# Shaping a minibinder for a Treponema phosphoesterase

The starting design is a helical minibinder of 78 residues, and its target is a calcineurin-like phosphoesterase superfamily protein from Treponema. All structures and binding outcomes here are computed predictions, not laboratory measurements.

Target: MFTQITTDDFSLGYSPEKIYLTSDLHLFHINIIKYCNRPFEYSAEGCTKMNEFILKKFDALPEDCLIWNFGDVFLNLRLGNDRIMQDIMRMKKNRKMCLILGNHDFRARKKPFPNYIEYFKYLGFDEVYKGPLQFGNYIFSHEPVFIEKESGLVNIHGHTHEKMVTEDYFLSEYNKSFSHKKVNPEQYKNICMDANDFHILKWEEIIKAF

Starting design: GLSDLTPEEATEFYERLREKLDKPEVQALKEEVKNGKLTKEEFIDNMLENGHDLKKFNPDKPVTDDDIEAFVKKFLAQ

Co-folded model of the target and the binder:
């Protein structure tokens, strides 16, 4: 059902305590400030302060670690790659970075690249995936995916920003075919910056809840 | 695309887009472009976002980013 990844795919050789997860940075995205009530002014200066605040969270990570980003990294329809690559290089340093493509990432201007995987690798991501991915009992995805309550699965996801995953989420995003499906919100972990006070989360802390 | 919309659908689409662009906070961003604090490209990128909600207006006949950009450029020139 879901694309399987191995321990080596997930860890890239890093020990578990050096693995960090985040999602939905939305760099350069002025409108996200209003959409998600981010604590910055709806202005060019506010967006610059938002970008810097987010990048400082990465500055605080260990110099040599693995970062998984679950998508919607930046808004770049016309902005250009140079400014984006400066931010990517600051986040990367001596680190490794994996990306699961989000909906906004598919809107980035990728010319002359043939696809978004090659484009985001060019920008500096070491591995780029189109989700969902399955690692054991964990389902990694940009958007929440439906999982059965009795399955033993956990969905680690972004996209919903500050909102919880409930039955109403699936009804609003999908047609009536989900009207009889039950959701256990405790099987969902939202790693969006908006849901986590802009903290980048440690893998080991995430999995303790499960 | 826009060419797939009836004249009535197109009129309603543009009226809804204009309503989003006429908001005081968007007018303030327009002034930041005039003052050199915000680039035209940054403004257009964010206003294309204002049009994306409107793509759901008629999901069978989706409007393109190029259609929205053309309108935003005229708005910016005013």
């Amino acid at each position: 059902m879901f694309t399987q990844i191995t321990t080596d795919d997930f860890s890239l050789g890093y020990s578990p305590e050096k693995i960090y997860l985040t999602s939905d940075l939305h760099l350069f995205h002025i409108n996200i400030i209003k959409y998600c009530n981010r604590p910055f002014e709806y202005s060019a200066e506010g967006c610059t302060k938002m970008n810097e605040f987010i990048l400082k969270k990465f500055d605080a990570l260990p110099e040599d670690c693995l970062i998984w980003n679950f998508g919607d990294v930046f808004l770049n329809l016309r902005l250009g790659n140079d400014r984006i690559m400066q931010d990517i290089m600051r986040m990367k340093k001596n680190r490794k970075m994996c990306l699961i493509l989000g909906n906004h990432d598919f809107r980035a201007r990728k010319k002359p690249f043939p696809n978004y995987i090659e484009y985001f690798k060019y920008l500096g991501f070491d591995e780029v995936y189109k989700g969902p991915l399955q690692f054991g009992n964990y389902i990694f995805s940009h958007e929440p995916v439906f999982i059965e309550k009795e399955s033993g699965l956990v969905n680690i996801h972004g996209h919903t920003h500050e909102k919880m995953v409930t039955e109403d989420y699936f009804l609003s995003e999908y047609n009536k075919s989900f009207s009889h499906k039950k959701v256990n919100p405790e099987q969902y972990k939202n790693i969006c910056m908006d849901a986590n006070d802009f903290h980048i989360l440690k893998w080991e802390e995430i999995i303790k809840a499960f | 695309g826009l060419s797939d919309l009836t004249p009535e659908e197109a009129t309603e689409f543009y009226e809804r887009l204009r309503e989003k662009l006429d908001k005081p906070e968007v007018q303030a961003l327009k002034e930041e472009v005039k003052n050199g604090k915000l680039t035209k490209e940054e403004f257009i990128d964010n206003m294309l976002e204002n049009g994306h909600d409107l793509k759901k207006f008629n999901p069978d006949k989706p409007v393109t980013d190029d259609d929205i950009e053309a309108f935003v450029k005229k708005f910016l020139a005013q």

The binder's second helix and the following loop rest against target residues I30, Y42, S43 and A44. Its third helix runs past the target's H29 and the loop from L75 to L79, while acidic side chains on the third and fourth helices pair with the target's R78, R83 and R107.

## 1. E to F at position 32

Binder E32, in the second helix, lies against target S43 and hydrogen-bonds to the backbone of A44. Predicted affinity falls steeply with phenylalanine, so the starting design remains the current lead. The variant has no reliable placement on the target, possibly because the bulky ring cannot supply that hydrogen bond.

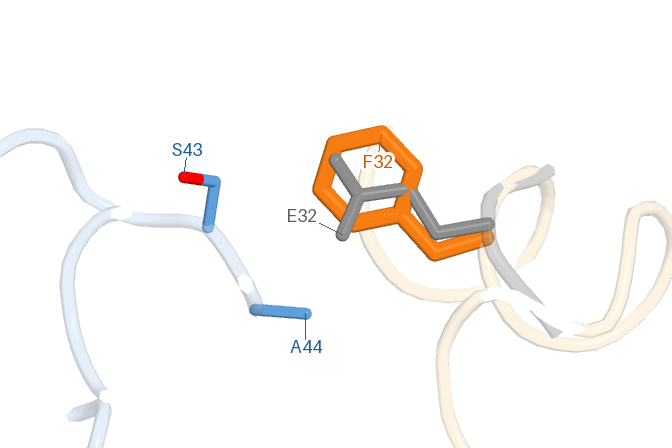
E to F at position 32, overlaid on the earlier pose, with the old side chain gray, the new one orange and target S43 and A44 blue. Dashes in these pictures mark polar contacts in a single prediction; the text counts only contacts that most of the models share.

## 2. L to F at position 38

From the binder's loop, L38 touches target I30 and A44. Phenylalanine comes out behind in the prediction and is dropped. Its binding arrangement is uncertain, but since both residues are hydrophobic, size or shape is the likely problem.

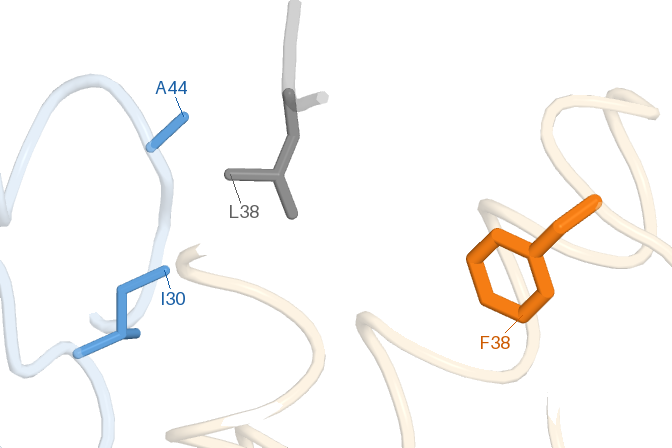
L to F at position 38, overlaid on the earlier pose beside target I30 and A44.

## 3. L to V at position 29

Binder L29 nestles among target I30, Y42 and S43. This replacement is predicted to be very harmful, and no convincing complex emerges. Valine is shorter and less comfortable in a helix, so it may fit this patch poorly.

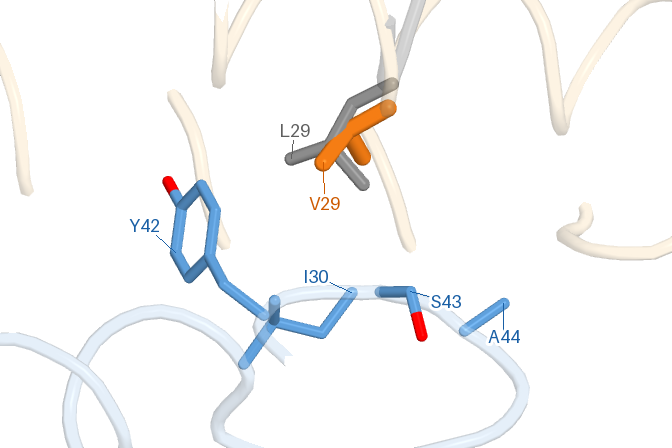
L to V at position 29, with target I30, Y42, S43 and A44.

## 4. L to W at position 29

The same leucine, against target I30, Y42 and S43, now becomes tryptophan. The variant lands far behind in the prediction, without a dependable pose. With a smaller and a larger side chain both losing, the patch seems to favor leucine's particular shape.

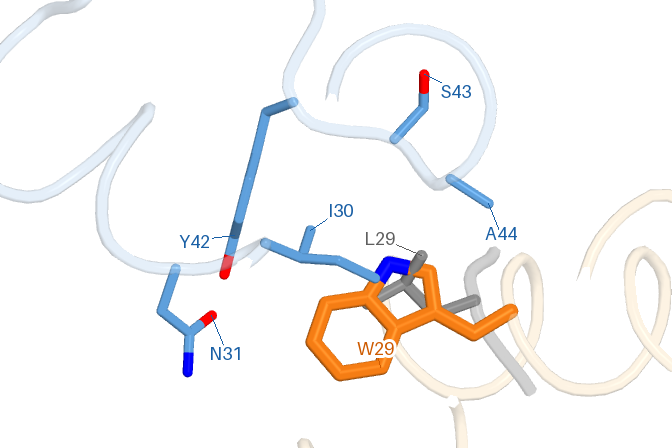
L to W at position 29, with target I30, N31, Y42, S43 and A44.

## 5. D to P at position 45

Binder D45, in the third helix, leans on target L77 and R78 and hydrogen-bonds to the R78 backbone. Proline is predicted to be harmless, but brings no clear gain and is not kept.

P45 touches target L75. Binder N46 gains a hydrogen bond to the backbone of target F28, while binder E42 loses contact with target L79. These shifts may balance out, although proline usually strains a helix.

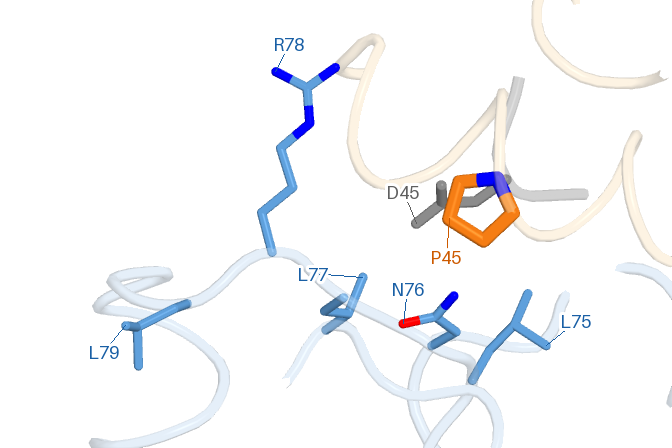
D to P at position 45, beside the target loop from L75 to L79.

## 6. D to L at position 45 and E to Y at position 49

Binder D45 meets target L77 and R78, while binder E49 touches and hydrogen-bonds to target H29 and H104. With both replaced, predicted affinity falls sharply and the pose becomes unreliable. Trading acids for bulkier, uncharged groups may disrupt the polar contacts, though neither replacement can be blamed alone.

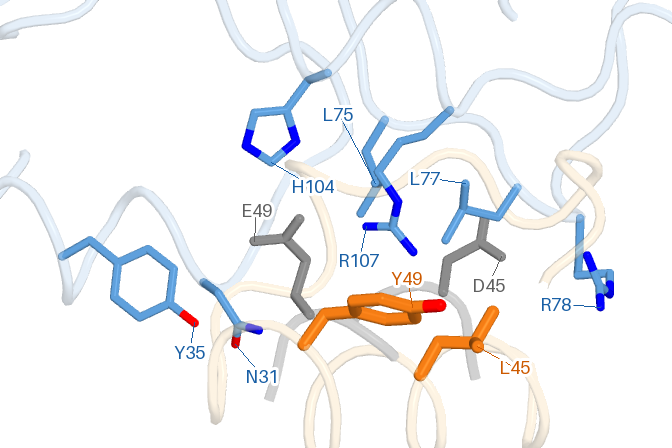
D to L at position 45 and E to Y at position 49, overlaid on the earlier pose near target L77, R78, H104 and R107.

## 7. L to Y at position 29 and E to N at position 32

Together, binder L29 and E32 cover target I30, Y42, S43 and A44. The prediction puts this variant far behind the current lead and cannot place it with confidence. Tyrosine may fit poorly in leucine's space, asparagine may be too short to reach the target backbone, or both.

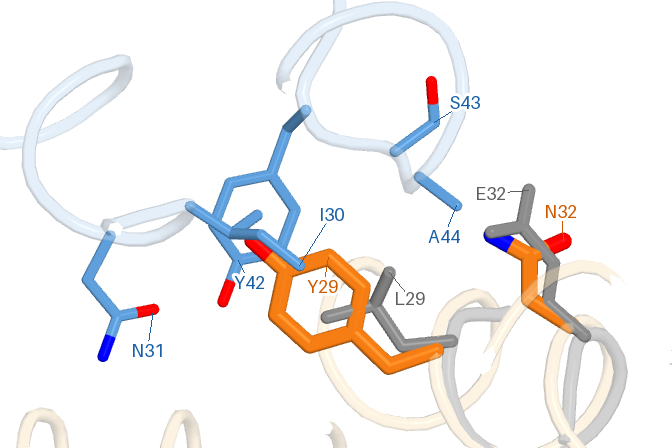
L to Y at position 29 and E to N at position 32, overlaid on the earlier pose near target I30, Y42, S43 and A44.

## 8. L to N at position 38

Asparagine replaces the binder leucine resting on target I30 and A44. The change is predicted to be severely harmful, leaving no trustworthy pose. A polar amide probably suits these nonpolar neighbors badly. Given the milder loss with phenylalanine, both hydrophobicity and shape appear to matter.

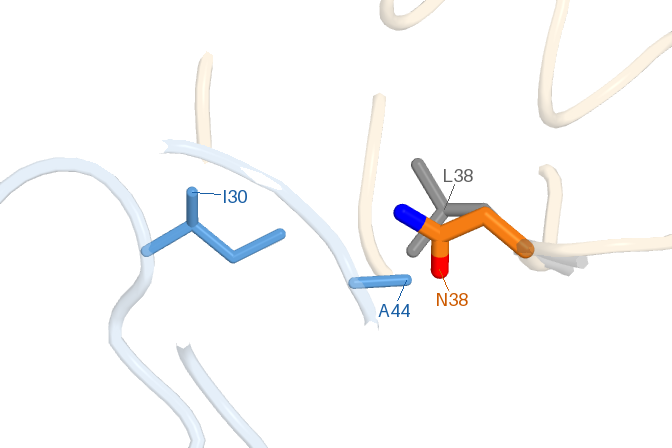
L to N at position 38, overlaid on the earlier pose beside target I30 and A44.

## 9. L to M at position 29 and E to K at position 69

Binder L29 contacts target I30, Y42 and S43, and binder E69, in the fourth helix, forms a salt bridge with target R78. Predicted affinity falls a long way, and the starting design still leads. The complex is too uncertain to read. Methionine's flexibility, the charge reversal or their combination could be responsible.

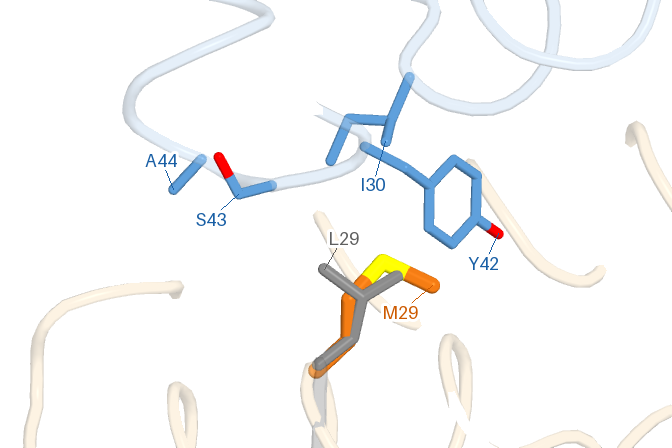
L to M at position 29, overlaid on the earlier pose near target I30, Y42, S43 and A44.

## 10. N to M at position 46

Binder N46 sits against target I30 and L75. It hydrogen-bonds to the I30 backbone, and its own backbone bonds to target N31. Methionine comes out far behind in the prediction, with no settled placement. The likely cost is the amide, whose hydrogen bonding methionine cannot reproduce.

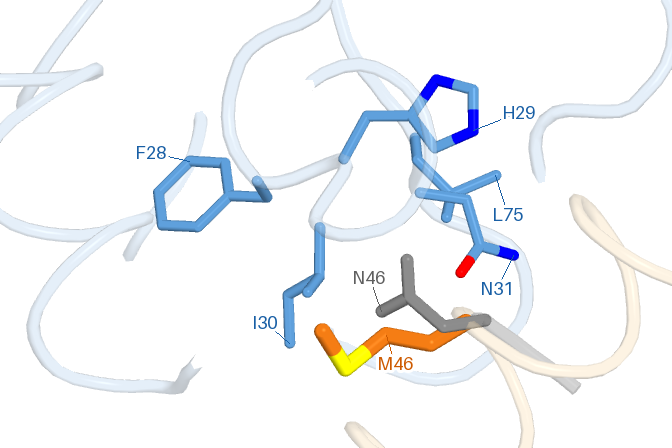
N to M at position 46, overlaid on the earlier pose near target F28, H29, I30, N31 and L75.

## 11. E to D at position 49

Binder E49 reaches target H29 and H104, and aspartate offers the same charge on a shorter arm. Predicted affinity rises, making this variant the current lead.

D49 keeps its hydrogen bond to target H29, leaves H104 and forms a salt bridge with R107. Binder H52 loses its hydrogen bond to that arginine. The new charge pair plausibly outweighs these losses.

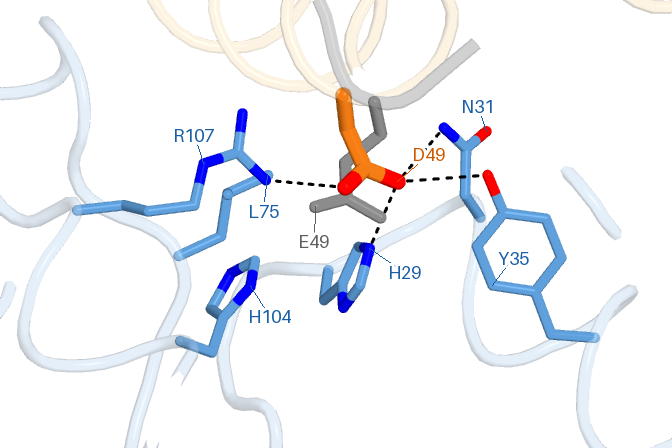
E to D at position 49, with target H29, N31, Y35, H104 and R107.

## 12. E to V at position 25 and M to W at position 47

In the current lead, binder E25 rests on target Y42, which binder M47 only grazes. The pair of replacements is predicted to be very harmful and is discarded. V25 still touches target Y42, and W47 just brushes target N31, so the contacts do not explain the loss.

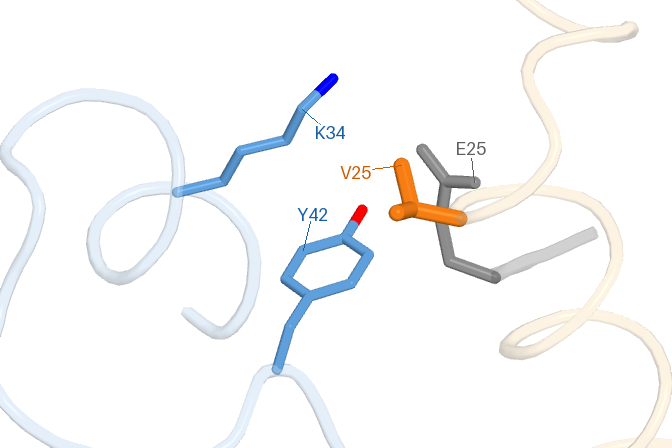
E to V at position 25, with target K34 and Y42.

## 13. E to K at position 69

Binder E69, salt-bridged to target R78, now changes on its own. Predicted affinity holds about steady, and the current lead keeps glutamate.

K69 sits near the like charge of target R109. Binder D45 loses its contacts with target L77 and R78, while binder N50 gains a possibly compensating hydrogen bond to target Y35. This result points toward methionine as the trouble in variant 9, although the backgrounds differ at position 49.

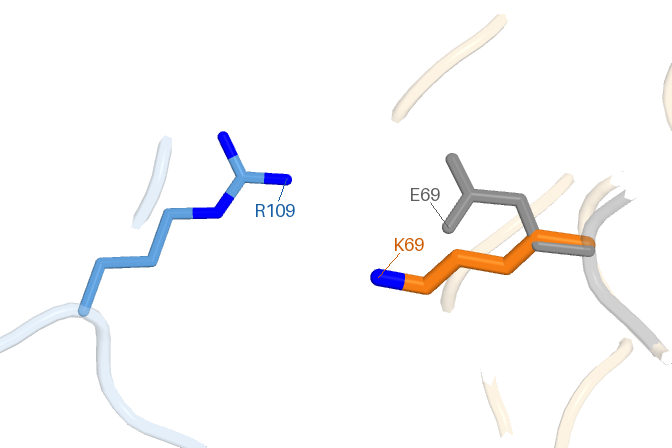
E to K at position 69 near target R109, with the old binder overlaid on the new pose.

## 14. G to A at position 51 and H to E at position 52

Binder G51 has no consistent target contact, and H52 only skims target R107. The variant comes out ahead in the prediction, so both replacements join D49 in the current lead.

E52 forms a salt bridge with target R107, while A51 still has no regular partner. Binder E32 now also presses on target A44, and binder D45 moves from target L77 and R78 to N76. The added charge pair may help, and alanine may steady the helix, but their effects are not separated.

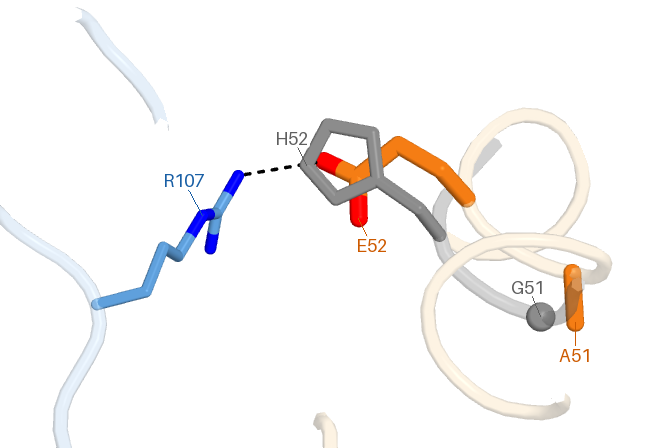
G to A at position 51 and H to E at position 52, with target R107.

## 15. N to L at position 50

Binder N50 makes only glancing contact with target N31 and Y35. Leucine is predicted to be helpful and is kept. It touches the same residues just as lightly, while binder D45 regains contact with target R78. The local contacts offer little explanation, though leucine's stronger preference for helices may contribute.

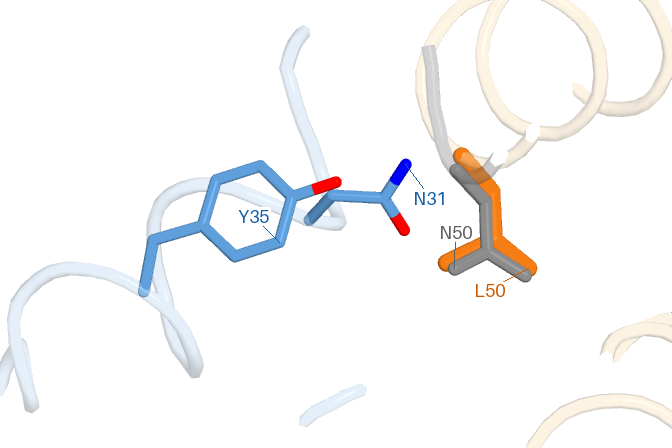
N to L at position 50, with target N31 and Y35.

## The resulting design

Variant 15 is the best overall, far ahead of the start in the prediction. It carries D49, L50, A51 and E52, all in the third helix, and its interface is modelled with confidence.

Final design: GLSDLTPEEATEFYERLREKLDKPEVQALKEEVKNGKLTKEEFIDNMLDLAEDLKKFNPDKPVTDDDIEAFVKKFLAQ

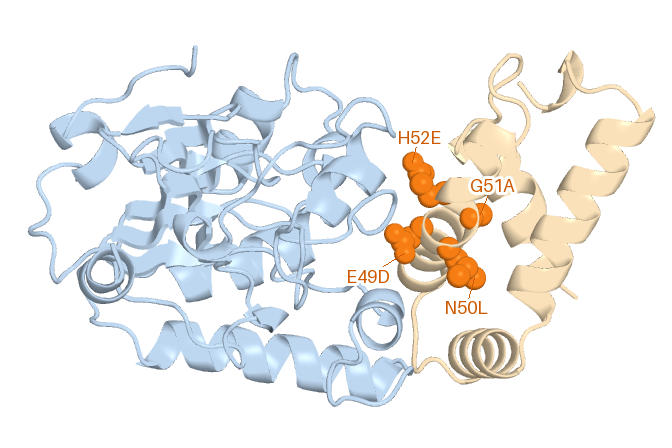
The whole final complex, with the target pale blue, the binder pale orange and side chains that differ from the start as orange spheres.

## What this target wants from a binder

Around target I30, the predictions favor leucines at binder positions 29 and 38, supported by E32 and N46, which hydrogen-bond to the target backbone. Every variant altering these positions loses predicted affinity, which argues against resizing the leucines, making position 38 polar or making 32 or 46 hydrophobic.

Near target R107, the predictions favor acids: a short aspartate at binder position 49, which also meets target H29, and glutamate at 52, tested only together with A51. Helix-friendly residues seem to suit positions 50 and 51 between them.

Binder positions 45 and 69 look more forgiving, each tolerating the single replacement tried. The predictions do, however, advise against combining L45 with Y49, or V25 with W47.